A helical minibinder for L-rhamnose mutarotase

A nonpolar side chain gains from being buried, whereas a charged one must give up water and needs a partner in return. The site considered here, on L-rhamnose mutarotase from Gammaproteobacteria, posed both problems at once. Its leucines, isoleucines and proline lay among glutamates, a lysine and glycines that left the backbone accessible, and a binder had to accommodate this mixture along a single surface. All structures and all changes in binding described here came from computation, not experiment.

Target sequence: MSQTQQYCLILTLRDDAELIRQYDEYHQAGNVWPEVIKNICESGILDMQIYRHGEILVLLITASELFSFENMALRDRNNPKVVEWEQLMNRFHAVDDMTTTHKKWNVAKNVFDLKQHLISKG

Starting binder, 87 residues: HRRRRRFRRSRSRETRRAMEQINRRLLRFYQFRMYRALNDPNPDEEEVERLEREVEEFIEYLKREGFEDIYYQMRALLYAFRQERYQ

Structure prediction before any mutation:
């Protein structure tokens, strides 16, 4: 797919087995609120997956050229259901010890891309 | 006087292709919601009515913006949904 971009984001859940179980349950097919799914699609996201290992989440996004984090943030804060969903999800996110606020998704740095090494110039 | 569409790229065509991808995702989203509504033994009728209105609005958008393939697909899905719901 030309003209698409991929992003990887990391987030830490609270290290609590019951909260982790509930997080997984909220993200089963059909349990994510319809307004949230619609907003994701309308933000220009073509595909989204969340992987979990223990308390660590890895979010993978495939996005169209129309996507930007800035535009998504604008859409999110102007959508009451998305705001409500995010407030609910904060319950599961680890707390930042320095600020006592819930941790947010952080964009991971891409440190290796095989395709860049297959088109090398001596 | 023929246009040289195959030898030039335009921002409008790239934008349309991106919008088409998004609209296909929205079609699958609405298809999933209709499937769930039909298989719910105790559906919330107000939510089902909202779903129908959203699909109708999406169909009008697809028609207005010229996404013909997706437009006809979404119409067919809504028709099948109504046939199942009102039998």

The binder laid its first helix across the site. Toward one end, binder A18, Q21, I22 and R25 met target G44, L46 and L66. Farther along, binder L26 and F29 rested against a target helix bearing P34, I37, K38, C41 and E42, and binder R36 reached the loop at target G30. Mutations, always in the binder, were chosen by a script and made in the best design so far, called the current lead.

The first design carried Q21E, at a glutamine that lay against target L46. The mutation was predicted to stabilize the complex, and the design became the current lead. The glutamate kept the leucine contact and added a hydrogen bond to target S2, while E54, on the binder's second helix, formed a salt bridge with target K38. Glutamate has nearly the shape of glutamine but is a stronger hydrogen-bond acceptor, which may explain how it gained a polar partner without losing the nonpolar one.

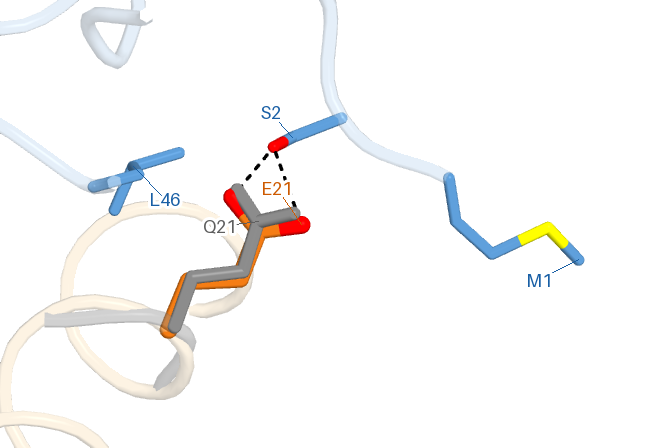
Binder Q21E near target M1, S2 and L46, with the old side chain in gray, the new one in orange and target residues in blue. Here and below, any dashes link polar atoms that lie close in one sampled model; the text follows the consensus of the predictions, so the two can differ.

I22F replaced an isoleucine that sat against target G44. This design scored far below the current lead, and no reliable binding arrangement emerged for it. Because glycine has no side chain, a residue facing it comes close to the target backbone, and there was probably too little room for a rigid aromatic ring.

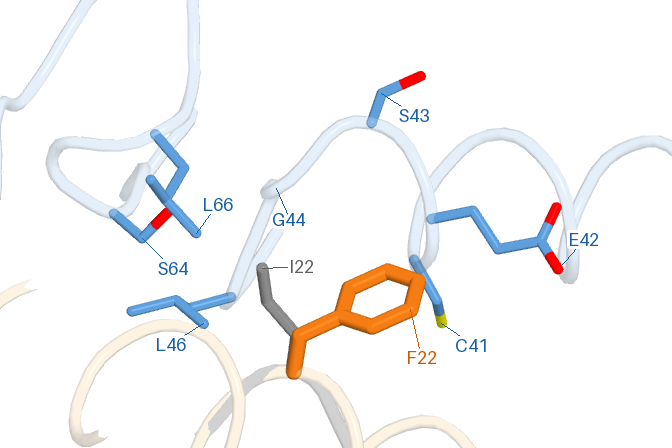
Binder I22F, overlaid on the earlier pose, with target C41, E42, G44, L46 and L66 among its neighbors.

Binder E14 lay near a residue of like charge, target E65, and E14R reversed its sign. The mutation was predicted to be strongly deleterious, leaving the binder's position uncertain. Simple electrostatics would have suggested a gain, and the contacts did not explain the loss in this background.

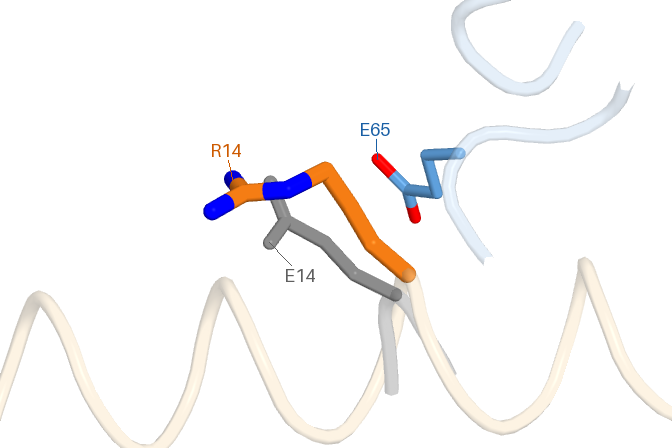
Binder E14R, overlaid on the earlier pose, beside target E65.

E49R reversed a charge on the second helix, at a position with no persistent target contact. It was predicted to be neutral and was not retained. The arginine found no steady partner either, which presumably made the sign of the charge unimportant.

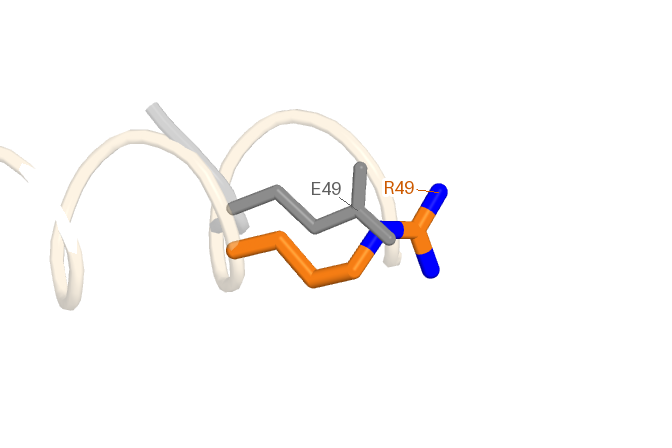
Binder E49R, with no target residue near enough to be shown.

E21K/L26Y altered both the glutamate that met target S2 and L46 and a leucine resting on target C41 and E42. The modelled interaction became much weaker, and the complex could not be placed with confidence. Lysine cannot accept a hydrogen bond as glutamate does, and tyrosine needs more space than leucine. Either could have been responsible.

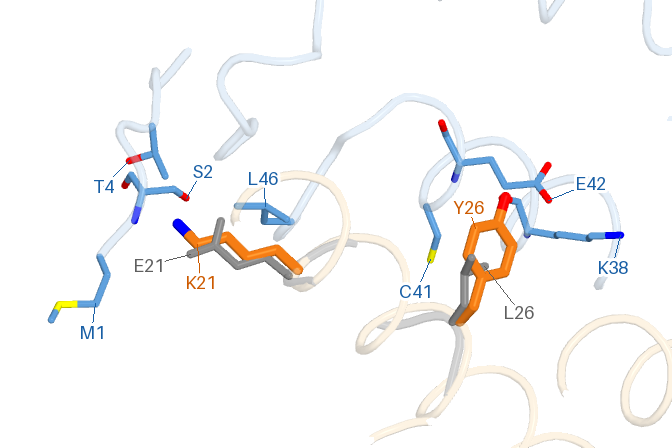
Binder E21K/L26Y, overlaid on the earlier pose, with target residues including S2, C41, E42 and L46.

In A18K/R25V, the alanine had touched target L66, while the arginine had lain along target C41 and L46 and donated a hydrogen bond to the L46 backbone. The pair was predicted to destabilize the complex severely, and no dependable pose was obtained. A long, charged lysine may not have fitted in place of a methyl group, and a valine side chain cannot make hydrogen bonds, but the two effects were not separated.

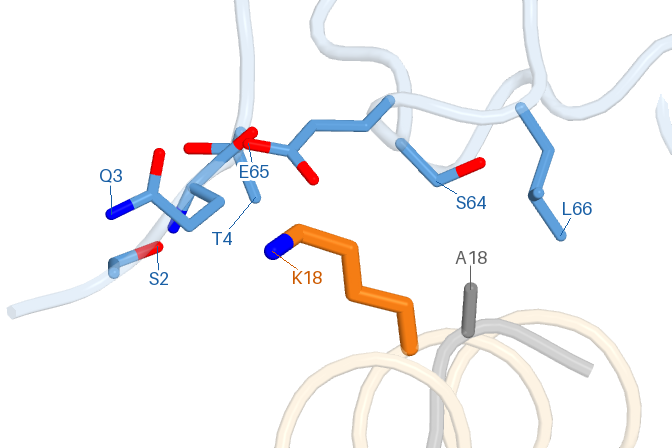
Binder A18K among target S2, Q3, T4, S64, E65 and L66.

M19Q/R33E changed a methionine that only grazed target L66 and an arginine that lay against target P34. The design scored above the current lead and replaced it, so both mutations joined Q21E. Binder Q19 now made fuller contact with target L66, and E33 kept the proline contact. In addition, binder I22 reached target L66 and binder E21 reached target M1. The helix may have settled more closely against the site, although neither mutation could be credited alone.

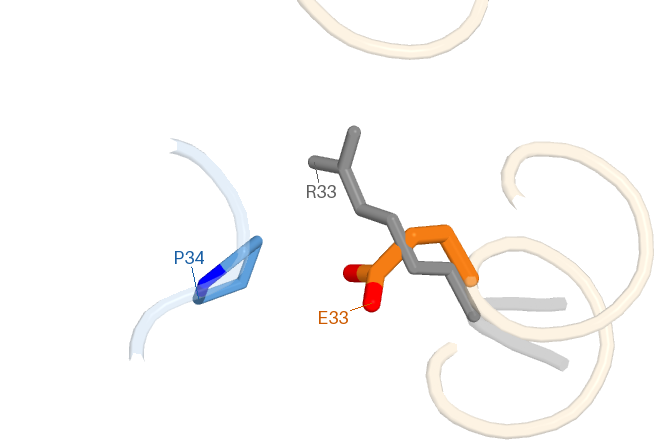
Binder R33E beside target P34.

T15Q lengthened a threonine that made marginal contact with target E65 and L66. Predicted binding was essentially unchanged, and the threonine was kept. The glutamine leaned against target L66 and its backbone formed a hydrogen bond with target E65. Such contacts at the edge of an interface may only just repay the cost of displacing water and ordering a flexible side chain.

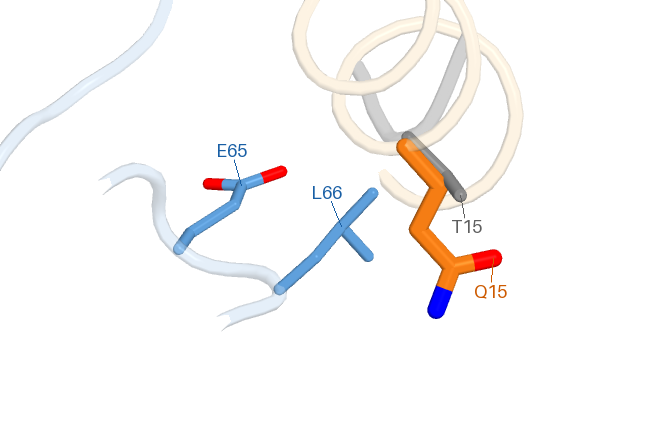
Binder T15Q next to target E65 and L66.

E84R was a charge reversal on the third helix, where the glutamate had no regular partner on the target. The design scored level with the current lead and was set aside. The arginine likewise made no lasting contact, so the interface probably sensed little of the change.

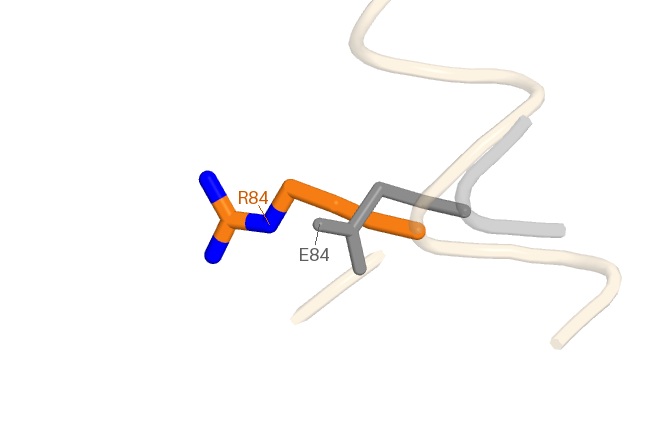
Binder E84R, too far from the target for any of its residues to appear.

F29E put a carboxylate in place of a ring that covered target P34, I37 and K38. The predicted effect was highly deleterious, and the binder no longer had a well-defined placement. Although a lysine was nearby, the phenylalanine had probably been exploiting its hydrocarbon stem, together with the proline and isoleucine. Glutamate would cover this patch poorly and would be costly to bury.

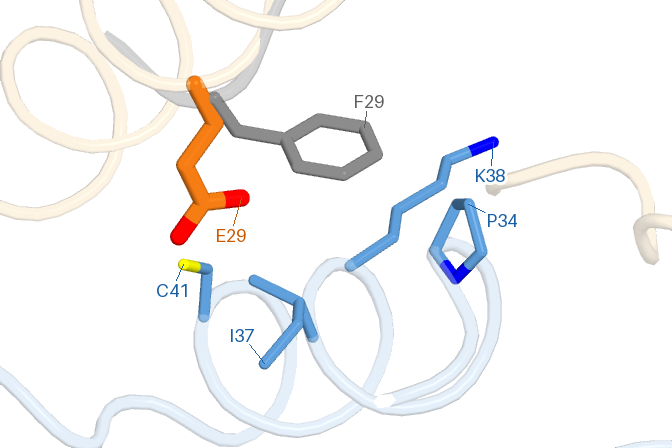
Binder F29E, overlaid on the earlier pose, facing target P34, I37, K38 and C41.

L26I exchanged the leucine against target C41 and E42 for its isomer. The modelled interaction was about as strong as before, and leucine stayed in the current lead. Isoleucine touched target E42 but not C41, and two other contacts lapsed, binder E21 with target L46 and binder F32 with target G30. Similar size and nonpolar character were apparently enough to preserve the overall fit.

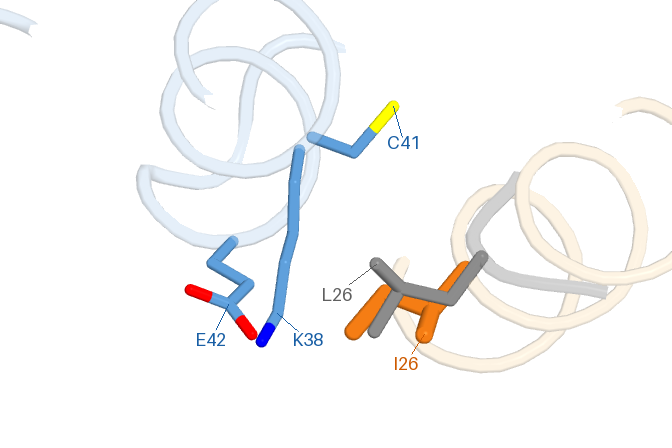
Binder L26I with target K38, C41 and E42.

R17Q removed the charge from a residue that brushed target M1 and S2. This mutation was predicted to be neutral and was not adopted. The glutamine settled against target M1 as binder E21 lost its own contact there, so one interaction may simply have substituted for another.

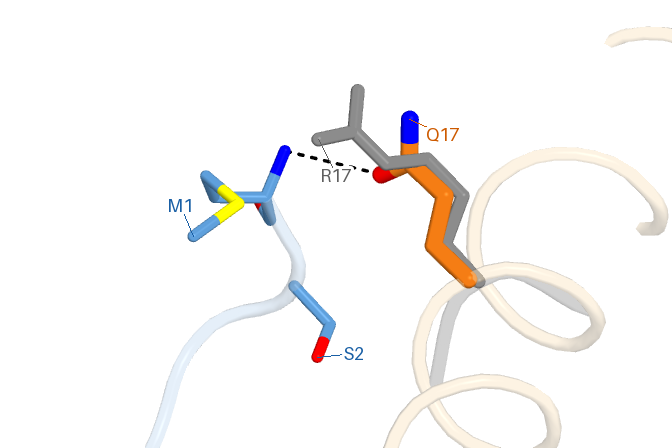
Binder R17Q near target M1 and S2.

R17N/Y30V shortened the same arginine along with a tyrosine that lightly touched target K38. The design scored below the current lead. Asparagine kept only a faint contact with target S2, and valine had no consistent contact. Since glutamine had been tolerated at position 17, loss of that charge was an unlikely sole cause. Shorter reach, or the modest helix propensity of both new residues, might have contributed.

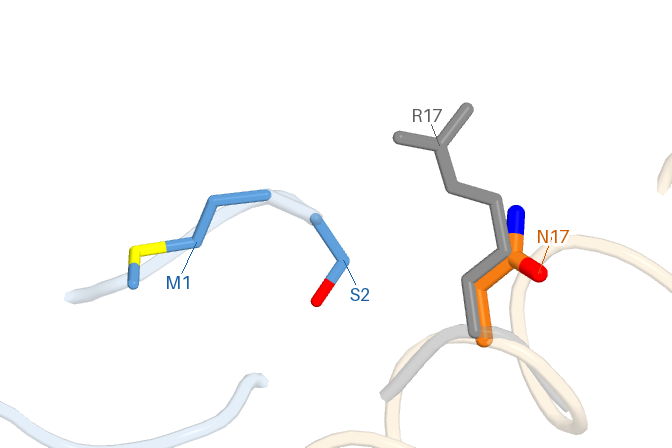
Binder R17N near target M1 and S2.

E14D/A18S made two small changes, to a glutamate at the fringe of target E65 and an alanine nestled against target E65 and L66. Together they were predicted to destabilize the complex greatly. The aspartate lay close to the like charge of target E65, the serine retained only the L66 contact, and binder F32 parted from target G30. Charge repulsion and a hydroxyl against a leucine were both plausible penalties, and both new residues favor helices less than those they replaced.

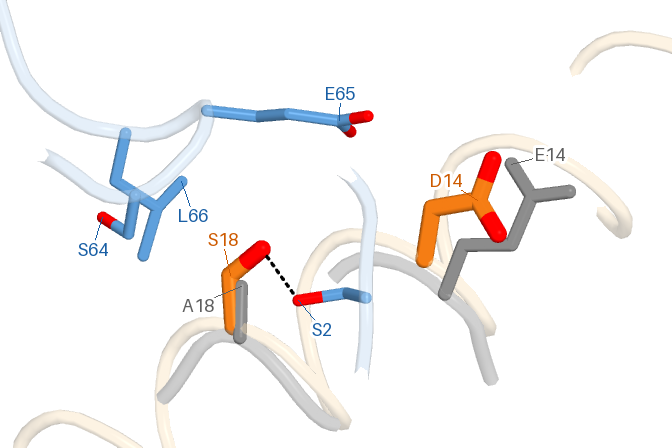
Binder E14D/A18S with target S2, S64, E65 and L66.

R25N shortened the arginine that lay along target C41 and L46 and bonded to the L46 backbone. The mutation was predicted to be beneficial, and this design became the current lead. Asparagine preserved the backbone hydrogen bond, although the arginine's nonpolar contacts disappeared, as did the contact of binder E21 with target M1. A compact, neutral amide probably supplied the bond at less cost than a long, charged side chain. The gain also suggested that the earlier A18K/R25V result had not reflected a need for arginine.

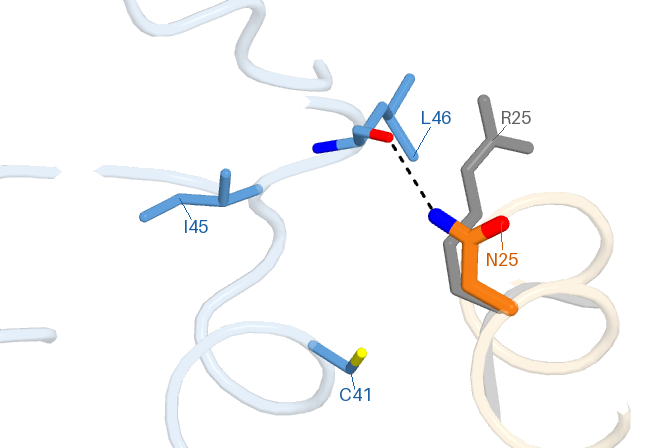
Binder R25N beside target C41, I45 and L46.

A18G/L26R removed the methyl group facing target E65 and L66 and put a charge in place of the leucine on target C41 and E42. The design scored far below the current lead. Arginine formed a salt bridge with target E42 but lost C41, and glycine only skimmed target S2, S64 and L66. Binder I22 gained a contact with target S64, whereas binder F32 left target G30 and binder T15 lost a backbone hydrogen bond to target E65 that the current lead possessed. The salt bridge evidently did not offset the other changes, which may have included a helix loosened by glycine.

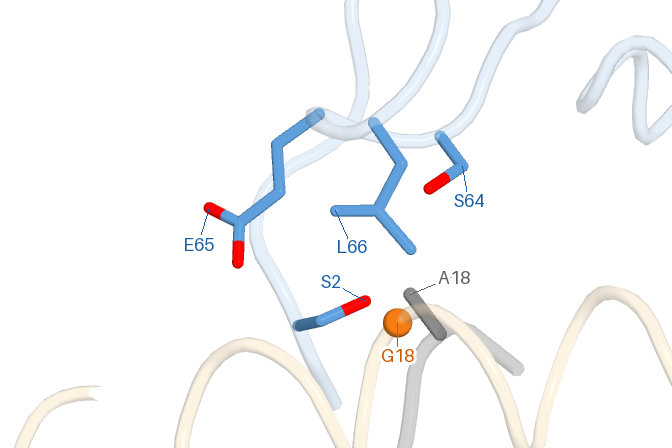
Binder A18G with target S2, S64, E65 and L66.

D44T changed a binder loop residue that had no stable contact with the target. The modelled interaction became neither stronger nor weaker, and the aspartate was retained. Threonine also stayed clear of the interface, the likely reason for the lack of effect.

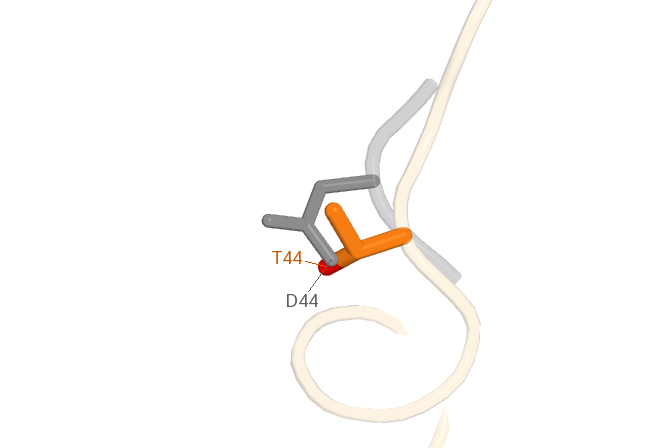
Binder D44T, with no target residue within range of the drawing.

E14R was then made in the current lead, where the glutamate again lay near target E65. Here it was predicted to be neutral and was not carried forward. The arginine made only glancing contacts with target S2, Q3 and E65, without a salt bridge. The same mutation had been strongly deleterious before M19Q, R33E and R25N were present, so the improved interface may have been more tolerant, although the contacts did not show why.

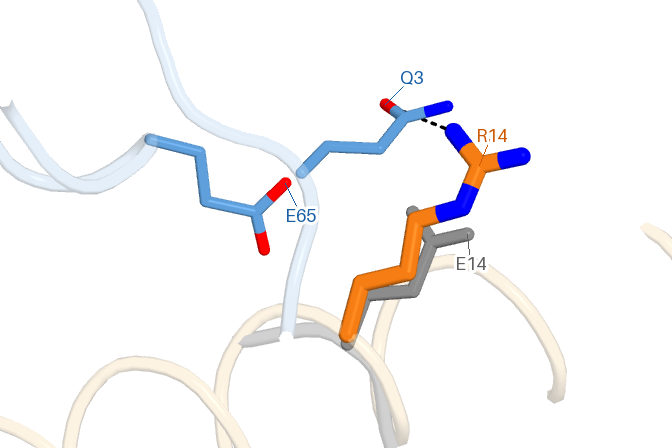
Binder E14R near target Q3 and E65.

The best design overall was the one obtained with R25N, carrying M19Q/Q21E/R25N/R33E. It scored far above the starting binder, and its interface was predicted with confidence.

Final binder: HRRRRRFRRSRSRETRRAQEEINRNLLRFYQFEMYRALNDPNPDEEEVERLEREVEEFIEYLKREGFEDIYYQMRALLYAFRQERYQ

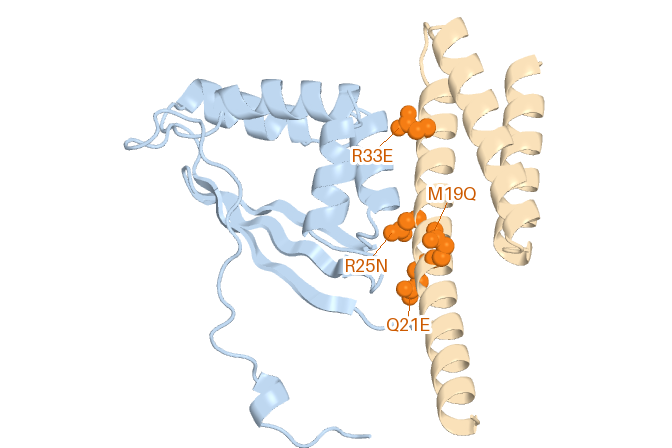
The final complex, with the target in pale blue, the binder in pale orange and side chains that differ from the start as orange spheres.

For this target, the predictions favored a helix with closely fitted nonpolar residues: phenylalanine at binder position 29 over target P34, I37 and K38, isoleucine at 22 against target G44 and L66, and leucine or isoleucine at 26 beside target E42. Alanine at 18, against target E65 and L66, also appeared to suit the site, though it was only ever replaced in double mutants. Among polar residues, they favored glutamate at 21 for target S2, asparagine at 25 for the target L46 backbone and, as a pair, glutamine at 19 and glutamate at 33. Binder F32 and R36 at target G30, and binder E54 at target K38, completed the modelled interface but were never varied.

The predictions argued against an aromatic ring at binder position 22 or a carboxylate at 29 and, less directly, against tyrosine or arginine at 26 and lysine, serine or glycine at 18. Charge changes away from the site brought no predicted gain, and neither did placing arginine opposite target E65.